The binder covered a stretch of β-sheet and neighbouring loops on a DUF2380 domain-containing protein from Xanthobacteraceae, a surface where hydrophobic side chains lay among serines and threonines.

Target sequence: MHRSFRNLAGALALGAACLIAAFQPAAAQGIATDMDLRGITSLRVTASPMTVDSLDCSVESAAMVRELRQQLVSEGMKATDSDAALAVVTVLSTRDANTDVCNSTLMLGAYKKASFFDKDVGWIRTGYVVMWQSAVLVSSPSETHSVQVRDGLAKLGDALLGDWRNANRPVNSASSQ

Starting minibinder, 74 residues: SSDDDVVEMISRVKNLKTGKTYTLFQEISKKGVEMRLEDEDGNEVDFTSLEDSNGLWFFIQDLDSFAVLFILNL

Structure prediction before any mutation:
Amino acid sequence: MHRSFRNLAGALALGAACLIAAFQPAAAQGIATDMDLRGITSLRVTASPMTVDSLDCSVESAAMVRELRQQLVSEGMKATDSDAALAVVTVLSTRDANTDVCNSTLMLGAYKKASFFDKDVGWIRTGYVVMWQSAVLVSSPSETHSVQVRDGLAKLGDALLGDWRNANRPVNSASSQ
Amino acid sequence: SSDDDVVEMISRVKNLKTGKTYTLFQEISKKGVEMRLEDEDGNEVDFTSLEDSNGLWFFIQDLDSFAVLFILNL
């Protein structure tokens, strides 16, 4: 009897673990909650200063920041100058002089300023938490590269907006539809 | 030192038109970036030789490396 109960309890524990794992597709979405945009109403759009080769490929971070900001606002985010939540555009470009092809990595990240009491130093510290990241690689002739890069950024903006809407969709209010 | 601040990124990317996956290798510094693309068999491919490609890939792995670039202020 004692061995049988242990074996049965072990089997039930494994079965329960399998059921928990099977029902955690929402927890797999919850693993993506490191990238959860819930509660965000606005993002200040800015560019990283990492565009060393961008002039060779006609990439202009100021234009990209304006276009992304306009895209986010047109789809329901509020305009802001606050640094409480940031959308950061980073472009890394290289040009092959032999083929005149530009290759750009476009990175878009969403970050939220967060504060916590740091016991090691004894006061409140402030930093940024990564809420969302995505990136694209764009390859094209240098002549058309600025257009292709802006299209790539628009696709990143669409991905951000899609995940933002999903994160802010009311779970219980779906039944009222 | 700026010449000592090199970030190596190895990422998996998926072409939006063909759905094929590749490995992108990047070496990033204040001097610039160098890029190399490999197919799923590990063979280096030319960015321009991907005739079926629309020149656009989404990154599908290793996104945590972007936080390093943000911190380095490159």
């Amino acid at each position: 009897m004692h061995r049988s109960f242990r074996n049965l309890a072990g089997a039930l524990a494994l079965g329960a673990a399998c059921l928990i794992a099977a029902f955690q597709p929402a927890a797999a979405q919850g693993i993506a909650t490191d990238m959860d945009l819930r509660g965000i109403t606005s993002l200040r759009v800015t560019a990283s200063p990492m565009t060393v080769d961008s002039l060779d490929c006609s990439v202009e971070s100021a234009a990209m920041v304006r276009e992304l900001r306009q895209q986010l606002v047109s789809e329901g985010m509020k305009a802001t100058d606050s640094d409480a939540a940031l959308a950061v555009v980073t472009v890394l470009s290289t040009r092959d002089a032999n083929t005149d092809v530009c290759n750009s990595t476009l990175m878009l990240g969403a970050y939220k300023k967060a504060s916590f009491f740091d016991k090691d130093v004894g006061w409140i510290r402030t930093g940024y938490v990564v809420m969302w990241q995505s990136a694209v690689l764009v390859s094209s002739p240098s002549e058309t590269h600025s257009v292709q890069v802006r299209d790539g950024l628009a696709k990143l903006g669409d991905a951000l907006l899609g995940d933002w809407r999903n994160a802010n969709r009311p779970v219980n209010s779906a039944s009222s539809q | 030192s700026s010449d000592d601040d090199v970030v190596e990124m190895i990422s998996r990317v998926k072409n939006l038109k063909t759905g094929k996956t590749y490995t992108l290798f990047q070496e990033i510094s204040k001097k610039g970036v160098e890029m190399r693309l490999e197919d799923e068999d590990g063979n280096e491919v030319d960015f321009t030789s991907l005739e079926d490609s629309n020149g656009l890939w989404f990154f599908i792995q290793d996104l945590d490396s972007f936080a390093v670039l943000f911190i380095l202020n490159l």

At the outset, the binder's fourth strand paired with the target strand running from A135 to S139, while its second and third strands rested against target L92, T105 and their neighbours. No experimental measurements underlie the structures or binding outcomes described here; all are predictions. Each candidate was made from, and compared with, the working design, the best up to that point. Residues belong to the binder unless labelled as the target's.

## Candidate 1: the C-terminus

With L74→Q, predicted binding was weaker than that of the working design. The terminal leucine had rested on target M50, whereas glutamine only grazed target Y128 in a shifted pose. Losing a hydrophobic contact was the probable cost, and leucine stayed.

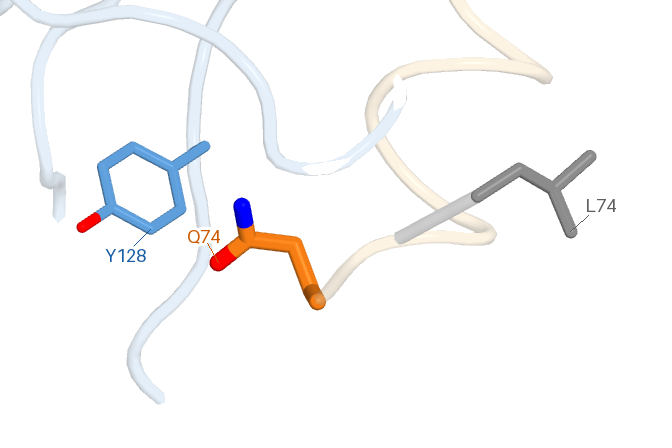
L74→Q near target Y128, with the old side chain gray, the new one orange and target residues blue. Here and below, any dashes link polar atoms that lie close in one sampled model; the description keeps to bonds found in a majority of the models.

## Candidate 2: positions 31, 58 and 74

With K31→Y, F58→N and L74→Y, engagement likely faded sharply. The binder adopted another pose, in which neither loop tyrosine made steady contact and N58 merely brushed target T105. Removing the fourth-strand phenylalanine from target V136 may have mattered, but its effect was not isolated.

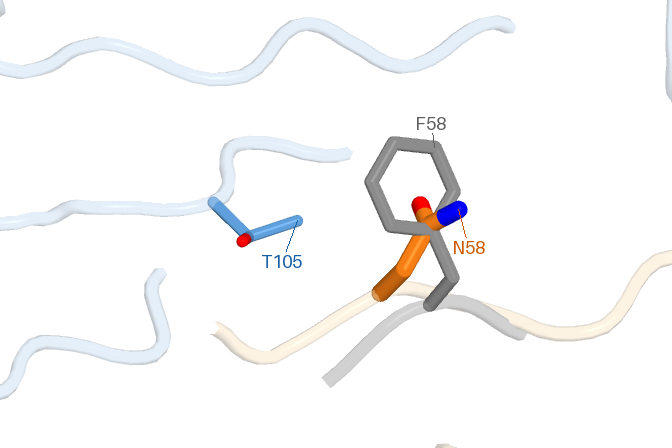
F58→N, shown with target T105.

## Candidate 3: position 48

Given T48→Y, the model expected greatly diminished binding. The loop threonine had lightly touched target V101. Tyrosine may have been too bulky there, although no reliable pose emerged to show it.

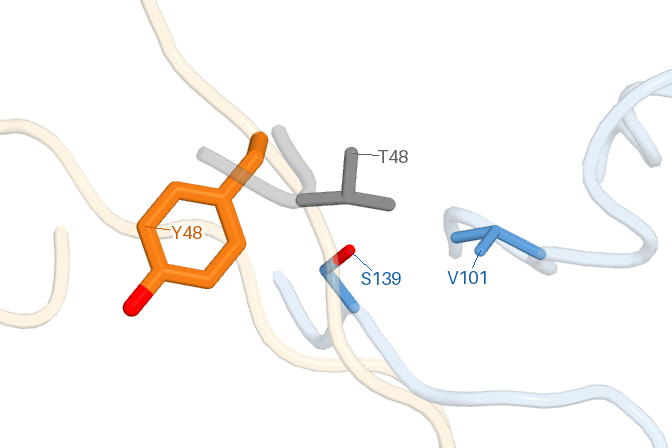
T48→Y laid onto the earlier pose, beside target V101 and S139.

## Candidate 4: positions 48 and 56

T48→V with L56→W was predicted to leave the binder far less able to bind. L56, on the fourth strand, had lain against target V136 and K155. The variant could not be placed reliably, so crowding by tryptophan remained a conjecture, inseparable from any effect of valine.

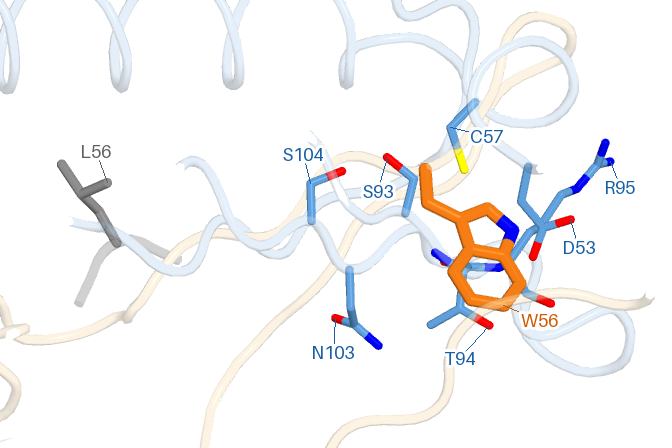
L56→W laid onto the earlier pose, among target residues including T94, N103 and S104.

## Candidate 5: positions 26 and 59

Computed binding of the Q26→Y, F59→Y variant was much weaker. Q26, on the second strand, had hydrogen-bonded to target T105, while F59 contacted both that residue and target A135 through L137. Either added bulk or a buried hydroxyl might have disturbed this patch, but there was no dependable structure to decide.

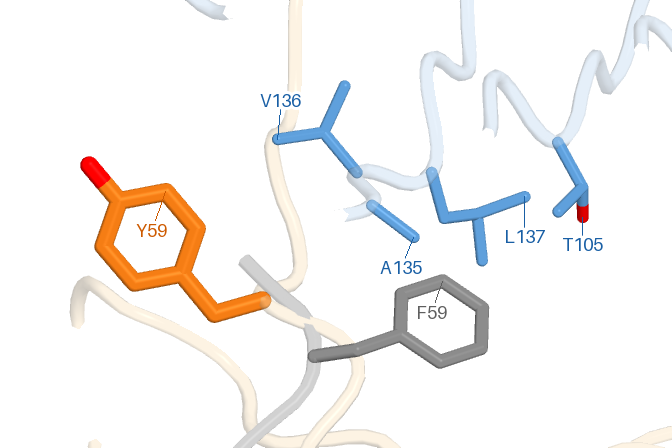
F59→Y with target T105, A135, V136 and L137.

## Candidate 6: position 56

With L56→A, engagement likely intensified. Leucine's contacts with target V136 and K155 disappeared, the pose shifted, and A56 took over from G55 the backbone hydrogen bond to target S139. A small side chain apparently let the strands settle into a more favorable pairing. This became the working design.

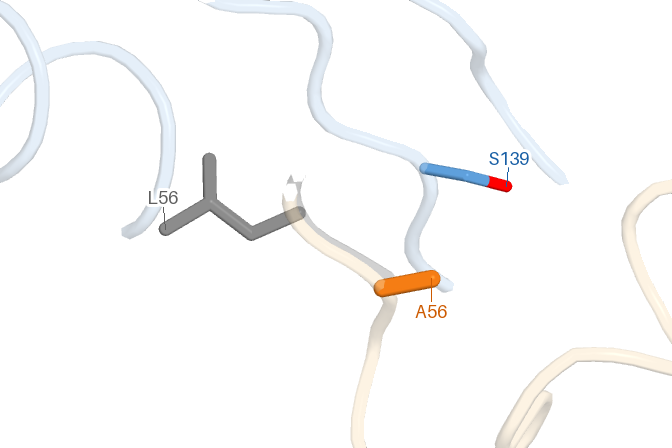
L56→A beside target S139.

## Candidate 7: positions 48 and 54

Given T48→A and N54→D, improved binding was expected. As the pose adjusted, position 48 exchanged packing against target T99 for a glancing contact with target V101. Loop position 54, previously without a steady partner, formed a backbone hydrogen bond to target Q148. Either the reduced bulk or the new bond could have helped, and both replacements were carried forward.

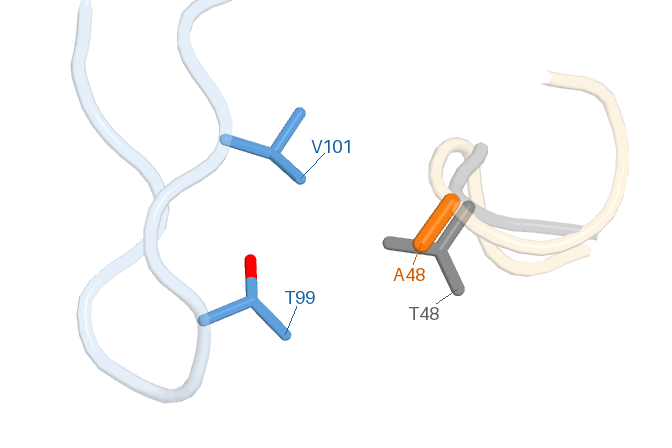
T48→A with target T99 and V101.

## Candidate 8: position 58

F58→Y was predicted to leave the binder less able to bind. Both residues lay against target L137 and paired with its backbone, so the contacts did not explain the loss. The added hydroxyl may have been costly to remove from water. Phenylalanine was retained.

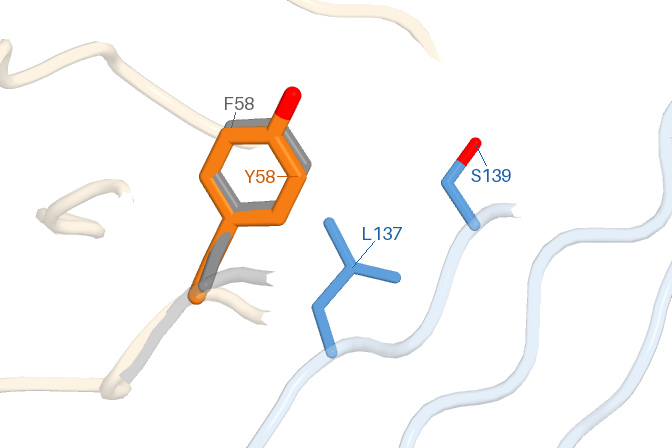
F58→Y near target L137 and S139.

## Candidate 9: positions 7, 51 and 66

With V7→F, E51→V and F66→E, modelled binding was stronger. V51 settled against target S139, where the loop glutamate had made no lasting contact. Position 7, on the first strand, remained without a partner, and helix position 66 lost its contacts with target T105 and M107.

In the shifted pose, M9 reached target M107, I60 gained contact with target L137 as F47 lost it, and I71 formed a backbone hydrogen bond to target S48. This repacking may have outweighed the lost aromatic contacts, though no single replacement could be credited. All three entered the working design.

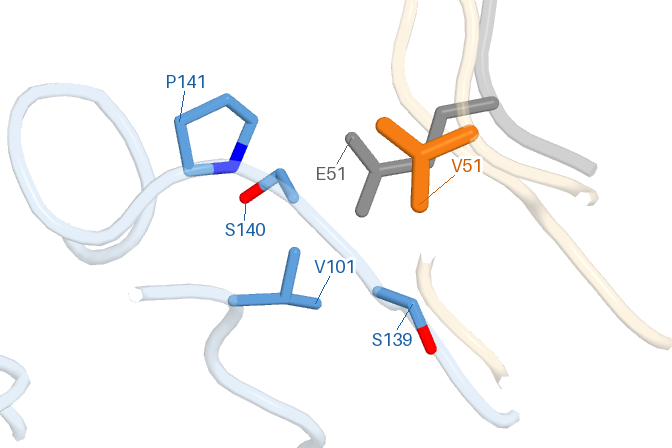
E51→V with target V101, S139, S140 and P141.

## Candidate 10: position 16

With L16→K, engagement likely remained steady. The loop leucine had only skimmed target L19, and after a shift lysine did the same at target V136, suggesting a tolerant peripheral position. The working design was unchanged.

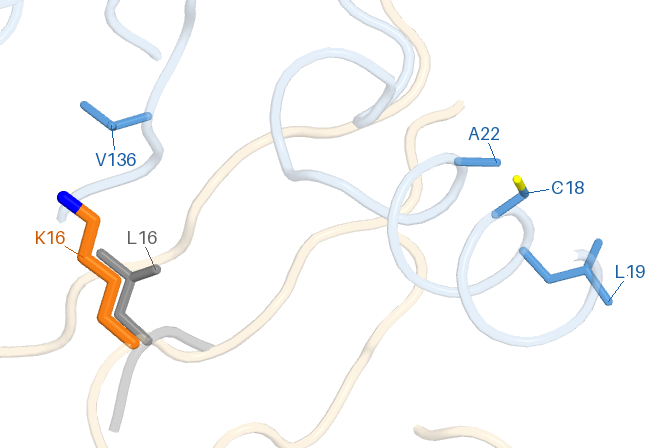
L16→K with target C18, L19, A22 and V136.

## Candidate 11: positions 51 and 71

Given V51→N and I71→L, the model expected essentially unaltered binding. Asparagine replaced packing against target S139 with a hydrogen bond. In the helix, L71 met target M50 but gave up isoleucine's contacts with target S48 and M107. Gains and losses, here and elsewhere, appeared to cancel, and neither replacement was kept.

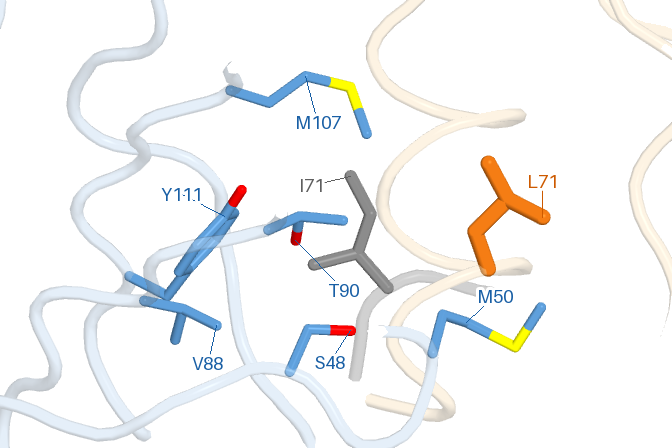
I71→L among target residues including S48, M50 and M107.

## Candidate 12: position 56

A56→Q was predicted to reduce the binder's ability to bind. The backbone bond to target S139 survived, but the pose moved, separating M35, I60 and V68 from target L92, L137 and V130, respectively. New contacts elsewhere apparently did not repay the cost of accommodating a longer side chain, and alanine stayed.

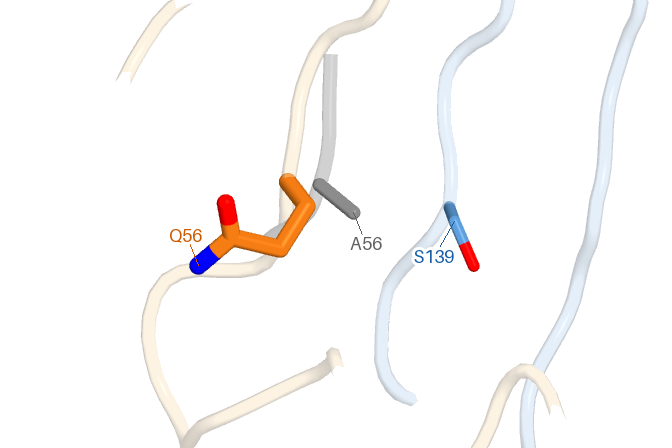
A56→Q beside target S139.

## Candidate 13: position 73

Computed binding of the N73→D variant was on par with the working design's. This loop residue kept contact with target P49 while losing target M50. Neither that loss nor the charge seemed to matter much, and the replacement was not adopted.

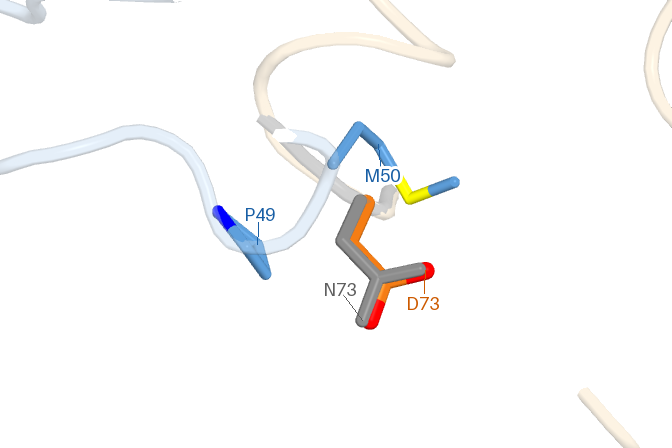
N73→D with target P49 and M50.

## Candidate 14: positions 28, 60 and 74

With I28→A, I60→R and L74→F, engagement likely fell steeply. A28 still touched target L92, and position 74 had no steady partner before or after. R60 preserved the backbone pairing with target A135 but lost isoleucine's packing against target V136 and L137. A charge on this hydrophobic patch was a plausible cause, though it was not tested alone.

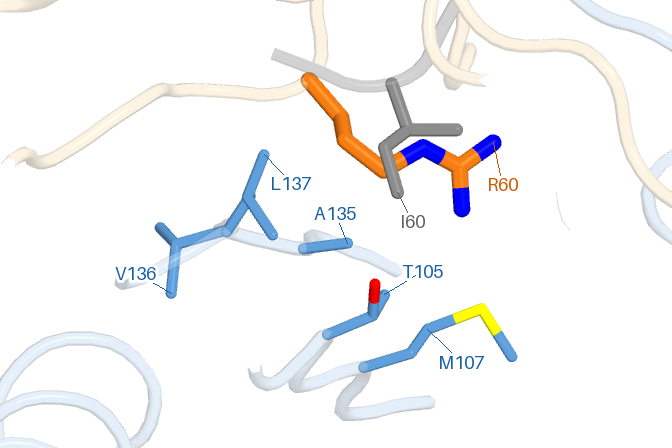
I60→R with target T105, M107, A135, V136 and L137.

## Candidate 15: position 56

Given A56→L, greatly diminished binding was expected. Restoring leucine removed the backbone bond to target S139 and produced a different pose, with L56 against target N103. This supported the inference that the strand pairing favored a small residue here.

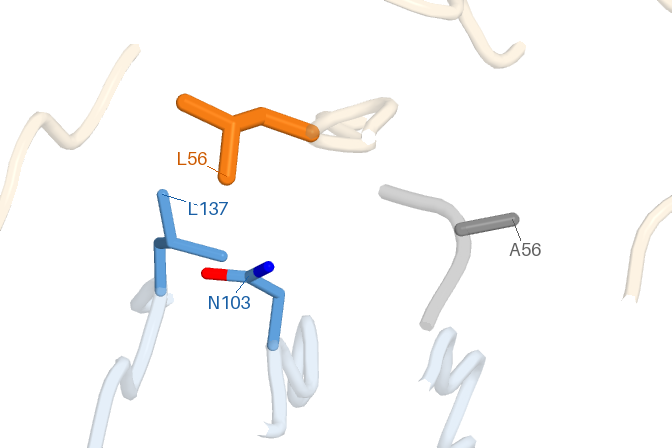
A56→L with target N103 and L137.

## Candidate 16: positions 9, 55 and 58

M9→I, G55→D and F58→V were predicted to leave the binder much less able to bind. In a different pose, position 9 moved from target M107 to target Y111, and D55 lacked even glycine's faint contacts. V58 only brushed target T105, having lost both packing and backbone pairing with target L137. Disrupted strand pairing probably contributed, but the replacements' effects could not be separated.

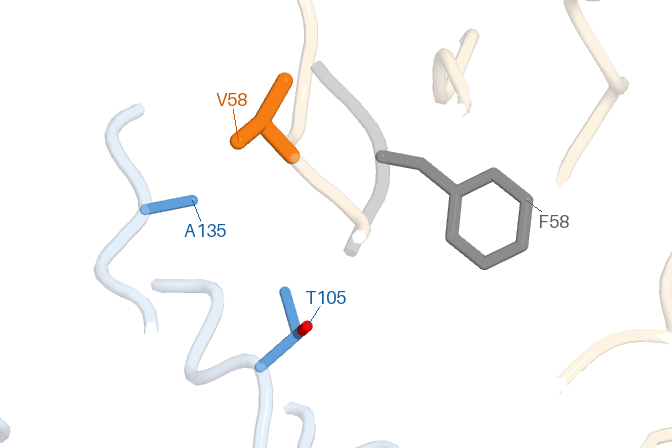
F58→V with target T105 and A135.

## What the predictions favored

Candidate 9 was the best overall, with predicted binding far better than the start's and a confidently modelled interface. It carried V7→F, T48→A, E51→V, N54→D, L56→A and F66→E.

Final sequence: SSDDDVFEMISRVKNLKTGKTYTLFQEISKKGVEMRLEDEDGNEVDFASLVDSDGAWFFIQDLDSEAVLFILNL

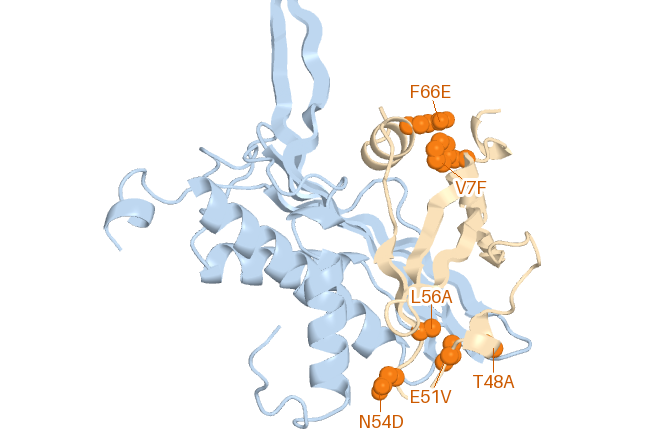
The final complex, with the target pale blue, the binder pale orange and side chains differing from the start as orange spheres.

The predictions favored a binder that extended the target's sheet, pairing the backbones of A56, F58 and I60 with target S139, L137 and A135. Along this strand, the preferred side chains were small at 56, phenylalanine at 58 and probably hydrophobic at 60, with W57 lying against target V136 and V138. Nearby, I28, V33 and M35 covered target L92, and Q26 hydrogen-bonded to target T105. M9, L63 and the helix residues V68, F70, I71 and L72 supplied nonpolar surface for target M50, M107 and Y111. In the loop before the fourth strand, a small residue at 48, an uncharged one at 51 and aspartate at 54 accompanied better predicted binding, though only in combinations.

The predictions argued against larger residues at 56, tyrosine at 48 or 58 and, in the starting pose, glutamine at 74. With less certainty, they also disfavored arginine at 60 and paired tyrosines at 26 and 59.